Stepwise changes to a minibinder for an ATPase E subunit

The target is the H+-transporting two-sector ATPase E subunit from Cellulosilyticum: MVTIEQKLTLFSKLLHQDIKEETDRKFYELEKEYEKISAESRLCTDKEANELIEQAKRKAESKKIELISKGKLCSKKETMLTKEKVVERFIAALEERIKTFILTPDYKSYLTKVISGLGSLKGYANPLVIYVTEHDLETNQEFIKEALMKIGISSNKLSFKQVGEEILGGLIIEDPALNMRIDESILAMLEENKDSIVEKITLAIGEVGGKDE

The starting binder is a 64-residue miniprotein: SNMTKEEREERAAILAHAAAALRSVIKEMREDGGEGNSMLQKGSIETLEEIVKELEERVKELLS

This is the structural model for those sequences.
Amino acid sequence: MVTIEQKLTLFSKLLHQDIKEETDRKFYELEKEYEKISAESRLCTDKEANELIEQAKRKAESKKIELISKGKLCSKKETMLTKEKVVERFIAALEERIKTFILTPDYKSYLTKVISGLGSLKGYANPLVIYVTEHDLETNQEFIKEALMKIGISSNKLSFKQVGEEILGGLIIEDPALNMRIDESILAMLEENKDSIVEKITLAIGEVGGKDE
Amino acid sequence: SNMTKEEREERAAILAHAAAALRSVIKEMREDGGEGNSMLQKGSIETLEEIVKELEERVKELLS
């Protein structure tokens, strides 16, 4: 038996049940949406953190490469400076050694070899002017004259004149009438030959410092 | 002007390599010099030997 009051009670229960089910559905949907947004926010934050870490790693690697490059450039600079000092030291020391050599008896042997090698002057008939340093004019004139006579030049064809000490030693031979000049000075010999040795030094040292692959 | 140990070792390596390079040049000049025992070539070899000794002494100082 169903009364009006029982029908109203049943209707109210069904209505409240419908409202509860809709409210529960809305809460469930809201919780799911919040969980989704929260998970997406966490993934975004993790992704940004990882990007910052990777950016920092790339910056550190770039800085490392830069420092290695600067170290290699500094080492190359030091090798170039060492090369320049060795060449400068070699030239200076070689010149001092030559200046000492000119004062030794072996210098006379050197002059003899140079003069005996003057094939173009063998038996030369015209007057010649022989230029030597003041030191050699005072000390070695007769020796040089004798050496020139041995290659067939008459002593009455030779006149000796002083030239500046800048030639270091040796002799310069001129025939002023024919405008002929032979430069057998030590300065000329040094200038002709030292560049080859300096080039060998430069190449050998430069390759040591420059052979980084 | 105080160098670190690593800087001293690096500079010593540069000077040692330079000395070794000069010893190689001296060897080449002696092998060629059999035909040309000129005063200049002999003086050049002796000068290079002197420089090698100076470089090697500097290497010892840097590594001491």
């Amino acid at each position: 038996m169903v009364t009006i009051e029982q029908k109203l009670t049943l209707f109210s229960k069904l209505l409240h049940q419908d409202i509860k089910e809709e409210t529960d559905r809305k809460f469930y949907e809201l919780e799911k949406e919040y969980e989704k947004i929260s998970a997406e926010s966490r993934l975004c934050t993790d992704k940004e953190a990882n990007e910052l870490i990777e950016q920092a790693k790339r910056k550190a690697e770039s800085k490392k490469i830069e420092l290695i490059s600067k170290g290699k450039l500094c080492s190359k600079k030091e090798t170039m400076l060492t090369k320049e000092k060795v060449v400068e030291r070699f030239i200076a020391a070689l010149e001092e050694r030559i200046k000492t050599f000119i004062l030794t008896p072996d210098y006379k042997s050197y002059l003899t070899k140079v003069i005996s090698g003057l094939g173009s002057l063998k038996g030369y008939a015209n007057p010649l002017v022989i230029y030597v340093t003041e030191h050699d004019l005072e000390t070695n004139q007769e020796f040089i004259k004798e050496a020139l006579m041995k290659i067939g030049i008459s002593s009455n064809k030779l006149s000796f004149k002083q030239v500046g000490e800048e030639i270091l030693g040796g002799l310069i031979i001129e025939d002023p009438a024919l405008n002929m000049r032979i430069d057998e000075s030590i300065l000329a010999m040094l200038e002709e030959n030292k560049d080859s040795i300096v080039e060998k030094i430069t190449l050998a040292i430069g390759e040591v410092g420059g052979k980084d692959e | 002007s105080n160098m670190t140990k690593e800087e001293r070792e690096e500079r010593a390596a540069i000077l040692a390599h330079a000395a070794a390079a000069l010893r190689s040049v001296i060897k080449e000049m002696r092998e060629d010099g059999g035909e040309g025992n000129s005063m200049l070539q002999k003086g050049s070899i002796e000068t290079l030997e002197e420089i090698v000794k100076e470089l090697e002494e500097r290497v010892k100082e840097l590594l001491s």

Every structure and every change in binding described here comes from computation, not from measurement.

Step 1. Changing binder glutamate 54 to tyrosine, in helix 2, leaves predicted affinity about level with the starting design, our first incumbent. The glutamate forms a salt bridge with target Arg89, whereas the ring lies against that arginine. One kind of contact may compensate for the other, and the incumbent stays.

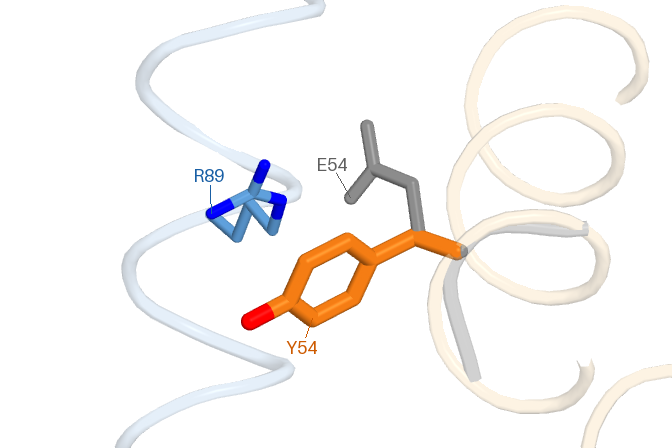
Glutamate 54 to tyrosine beside target Arg89, with the old side chain in gray, the new one in orange and the target in blue. These views use one predicted model apiece and draw its polar contacts as dashes; a bond that most other predictions lack is treated as absent in the text.

Step 2. Binder histidine 17 to phenylalanine in helix 1, together with glutamate 50 to valine in helix 2, gives far lower predicted affinity. In the incumbent, His17 rests on target Val208 and Glu50 pairs with target Arg97. The variant cannot be placed reliably on the target, so its contacts offer no explanation. Both replacements are dropped.

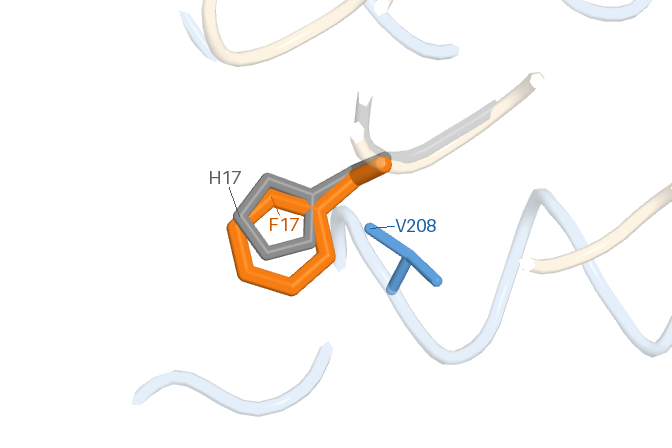
Histidine 17 to phenylalanine near target Val208, with the variant laid onto the earlier design's pose.

Step 3. With binder leucine 55 to phenylalanine, in helix 2, the design is inferior by the score. Leucine only grazes target Val86, while the ring reaches both Val86 and Thr82. However, binder Thr47 loses contact with target Ala93, so the added bulk may disturb how the helix sits. Leucine stays.

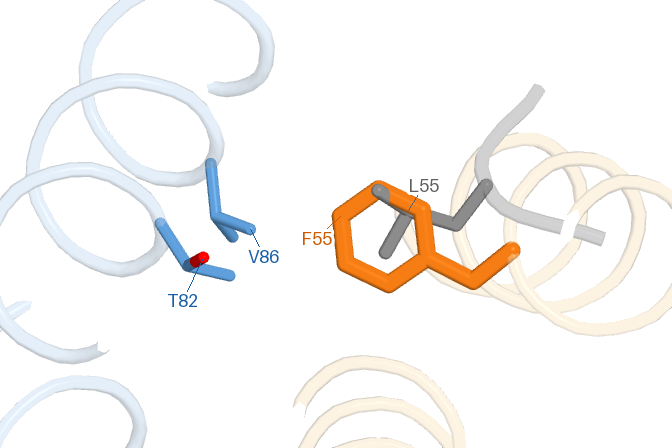
Leucine 55 to phenylalanine beside target Thr82 and Val86.

Step 4. Binder arginine 11 to histidine, in helix 1, is combined with glutamate 50 to alanine, and predicted affinity is lower. The salt bridges from these positions to target Glu78 and Arg97 disappear: histidine hardly reaches Glu78, and alanine makes no lasting contact. Binder Thr47 also loses its hydrogen bond to Arg97. Lost charge pairing is a plausible cause, though neither replacement can be singled out. Neither is kept.

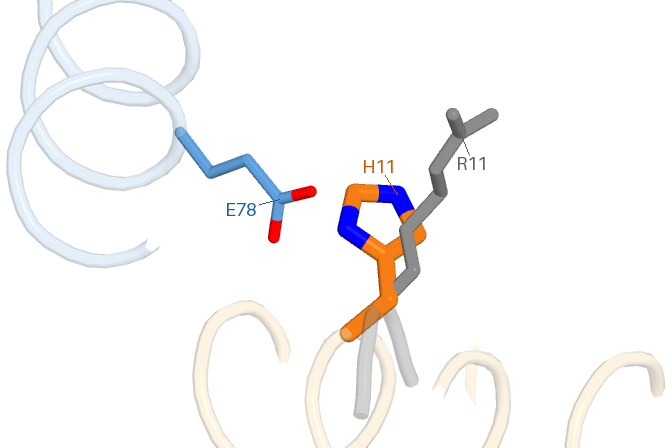
Arginine 11 to histidine near target Glu78.

Step 5. Binder methionine 39 to lysine, in helix 2, makes predicted affinity far lower. Methionine nestles among target Phe101, Tyr110 and Met189. Of these, lysine keeps only Phe101, and it forms a salt bridge with target Asp106. Even with another new bridge, from binder Asp32 to target Lys200, a charged side chain seems a poor exchange at this hydrophobic patch. Methionine remains.

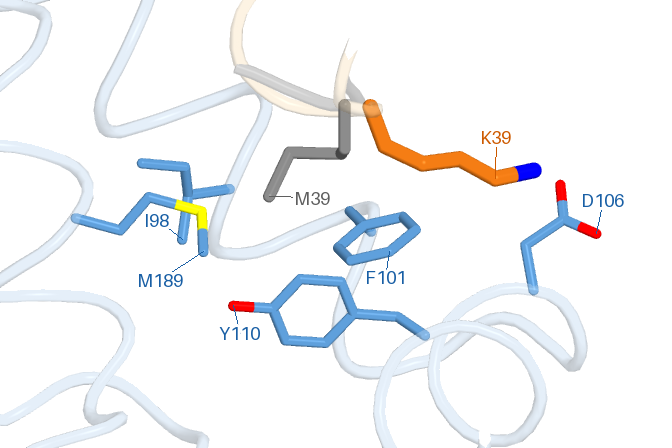
Methionine 39 to lysine among target Ile98, Phe101, Asp106, Tyr110 and Met189.

Step 6. Binder serine 38 to proline, at the start of helix 2, is superior by the score and becomes the incumbent. Neither residue touches the target consistently, and binder Met39 loses target Met189, so contacts do not explain the gain. Proline often suits the first turn of a helix and may steady the backbone here.

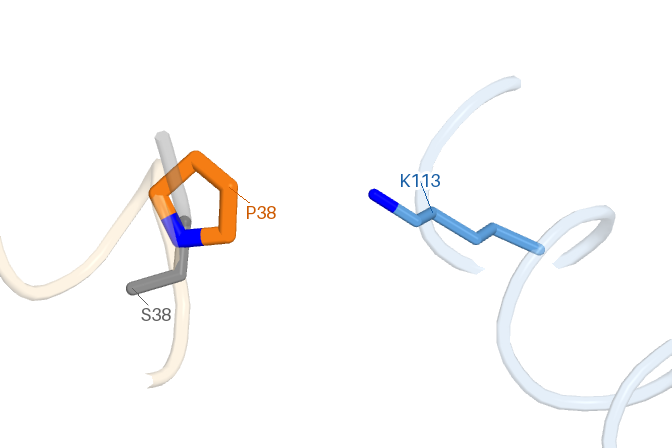
Serine 38 to proline, shown with target Lys113.

Step 7. Binder methionine 29 to leucine in helix 1 and asparagine 37 to proline in the loop together yield higher predicted affinity. In the incumbent, Met29 only brushes target Ile197 and Lys200, whereas leucine settles against Ile197. Proline keeps the asparagine's contact with target Met189 and adds Tyr110. Binder Met39 also regains Met189, and binder Glu28 leans on Lys200. Closer nonpolar packing probably helps, but the credit cannot be divided. Both replacements are carried forward.

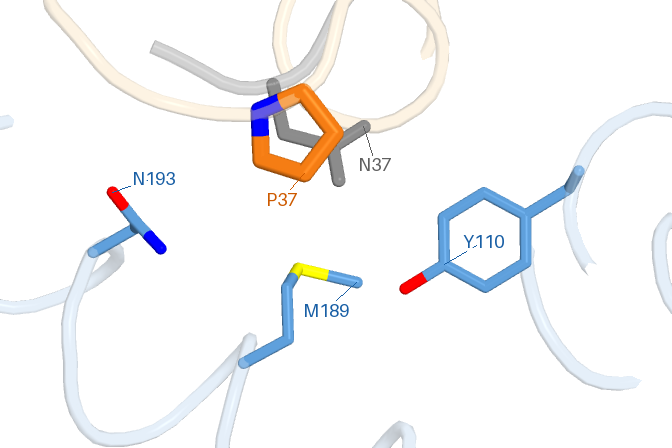
Asparagine 37 to proline beside target Tyr110, Met189 and Asn193.

Step 8. Binder leucine 48 to valine and glutamate 50 to isoleucine, both in helix 2, leave the design far inferior by the score. Leucine spans target Phe90 and Ile201, but the shorter valine reaches only Phe90. Glu50, by now bridging target Arg89 and Arg97, gives way to a side chain that scarcely meets either. Lost packing, lost charge pairing or both could be responsible. The incumbent stands.

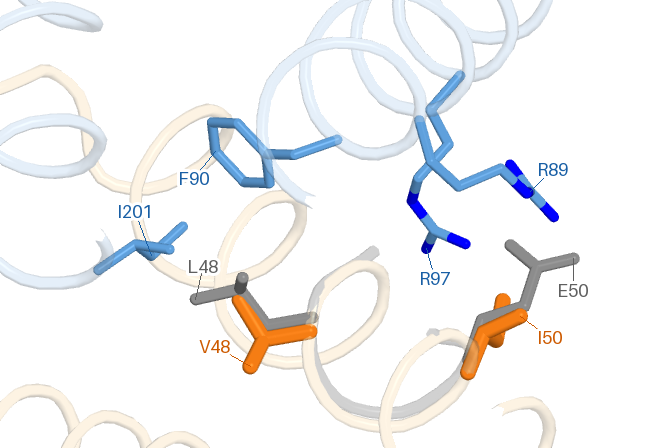
Leucine 48 to valine and glutamate 50 to isoleucine, with target Arg89, Phe90, Arg97 and Ile201.

Step 9. After binder glutamate 46 to glutamine, in helix 2, predicted affinity is essentially unchanged. The salt bridge to target Arg97 becomes a hydrogen bond with side-chain packing, while binder Glu50 loses its bridge to target Arg89. A neutral polar partner appears sufficient at position 46, but with no gain the glutamate stays.

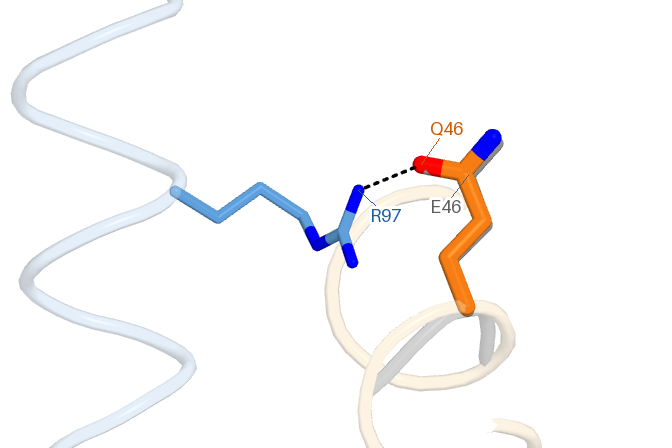
Glutamate 46 to glutamine beside target Arg97.

Step 10. Binder leucine 55 to phenylalanine, now made on the current incumbent, gives lower predicted affinity. As in step 3, the ring turns a glancing contact with target Val86 into packing against Val86 and Thr82. This time the contact lost elsewhere is the bridge from binder Glu50 to target Arg89. Both results suggest that a ring here unsettles other parts of helix 2, and it is discarded.

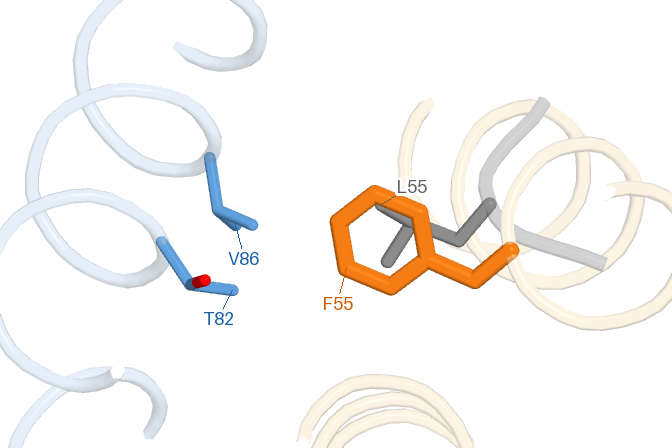
Leucine 55 to phenylalanine with target Thr82 and Val86.

Step 11. Binder leucine 29 to valine is inferior by the score. Leucine lies against target Ile197, whereas valine has no persistent partner, presumably because it is too short. New contacts from binder Val25 to target Ile201 and from binder Asp32 to target Lys200 do not appear to compensate. Leucine is retained.

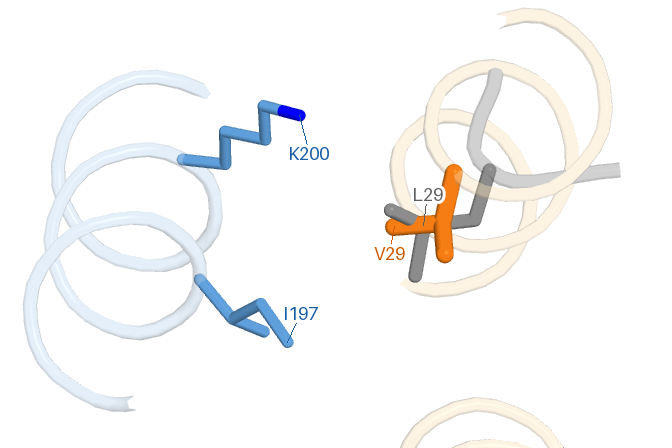
Leucine 29 to valine near target Ile197 and Lys200.

Step 12. For binder glycine 43 to leucine, in helix 2, predicted affinity is higher. Glycine, having no side chain, only skims target Leu94 and Arg97. Leucine fits against Arg97, Ile98 and Phe101, and binder Glu46 and Thr47 gain packing with Arg97 and Leu94 respectively, although binder Met39 loses target Met189. The leucine probably fills a largely nonpolar gap, and it also favors a helix more than glycine does. This design becomes the incumbent.

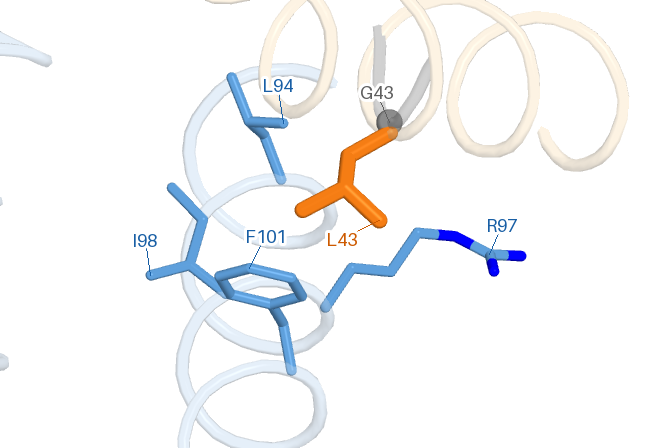
Glycine 43 to leucine among target Leu94, Arg97, Ile98 and Phe101.

Step 13. Binder glutamate 54 to glutamine ties roughly with the incumbent by the score. A hydrogen bond to target Arg89 takes the place of the salt bridge. Together with the tyrosine of step 1, this suggests that position 54 does not need a negative charge. The incumbent is unchanged.

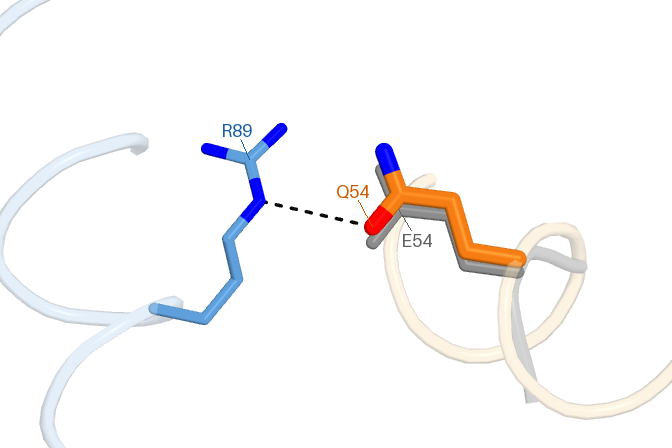
Glutamate 54 to glutamine beside target Arg89.

Step 14. Changing binder alanine 21 to lysine, in helix 1, makes little difference to predicted affinity. Both residues lie against target Ala204 and Ile205, lysine presumably through its hydrocarbon stem. Binder His17 loses target Val208, and binder Thr47 its hydrogen bond to target Arg97, without evident cost. Alanine is kept.

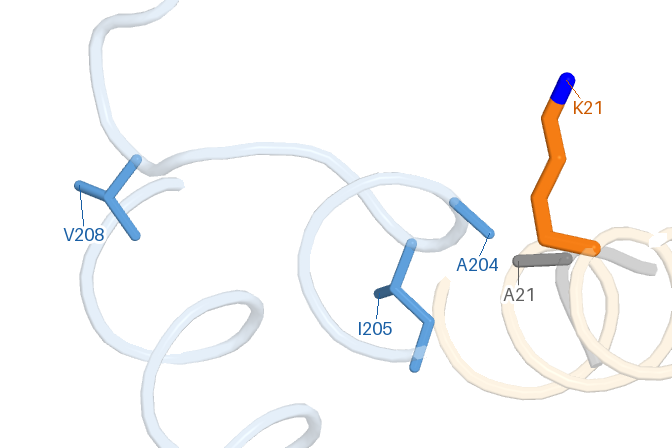
Alanine 21 to lysine with target Ala204, Ile205 and Val208.

Step 15. Predicted affinity is lower with binder leucine 22 to phenylalanine, in helix 1. The ring meets the same target residues, Val86 and Ile201, but the binder shifts. Binder His17 gains a hydrogen bond to the backbone of target Ile205, while binder Ala18 loses Ile205, Glu28 its bridge to target Lys200, and Pro37 its contact with target Tyr110. The ring is probably too bulky for this site, and leucine stays.

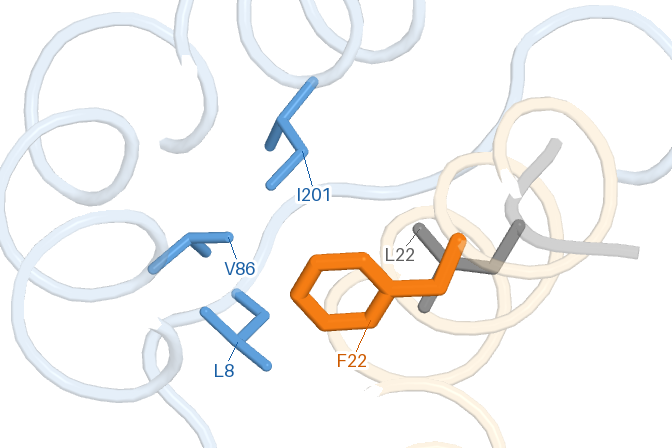
Leucine 22 to phenylalanine with target Leu8, Val86 and Ile201.

Step 16. Binder valine 25 to alanine, in helix 1, proves inferior by the score. Valine rests along target Lys200, whereas alanine just grazes target Ala204. Binder Glu28 lets go of Lys200 and binder Pro37 of target Tyr110, although new contacts form elsewhere. Valine's bulk seems to support this part of the interface, so it remains.

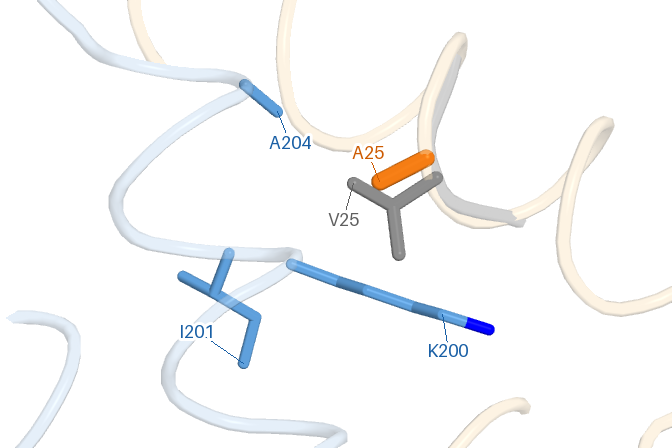
Valine 25 to alanine near target Lys200, Ile201 and Ala204.

The best design overall is the incumbent from step 12, which carries methionine 29 to leucine, asparagine 37 to proline, serine 38 to proline and glycine 43 to leucine. Its interface is modelled with confidence, and its predicted affinity is far higher than that of the starting design.

Final sequence: SNMTKEEREERAAILAHAAAALRSVIKELREDGGEGPPMLQKLSIETLEEIVKELEERVKELLS

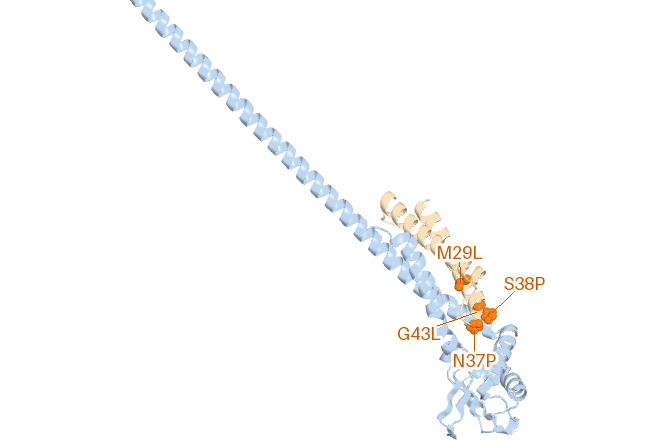
The final complex, with the target in pale blue, the binder in pale orange and the side chains that differ from the start as orange spheres.

Against this target, the predictions favor a hydrophobic core of well-fitted side chains. On binder helix 2, Met39 and Leu43 cover the target patch formed by Ile98, Phe101 and Tyr110, Leu40 meets target Leu94 and Met189, and Thr47, Leu48 and Ile51 gather around target Phe90. On helix 1, the favored residues are leucine at 22 against target Val86 and Ile201, valine at 25 along target Lys200, and leucine rather than valine at 29, near target Ile197. Proline is favored at binder position 38, and at 37 in combination with Leu29.

Around that core, binder Arg11 pairs with target Glu78, binder Glu28 with target Lys200, and binder Glu46, Glu50 and Glu54 with target Arg89 or Arg97. Positions 46 and 54 tolerate glutamine, and 21 tolerates lysine. Glu50 is prudent to keep, since every variant lacking it is inferior by the score, though each also carries a second replacement. The predictions argue against lysine at 39, phenylalanine at 22 or 55, and shorter side chains at 25 or 29.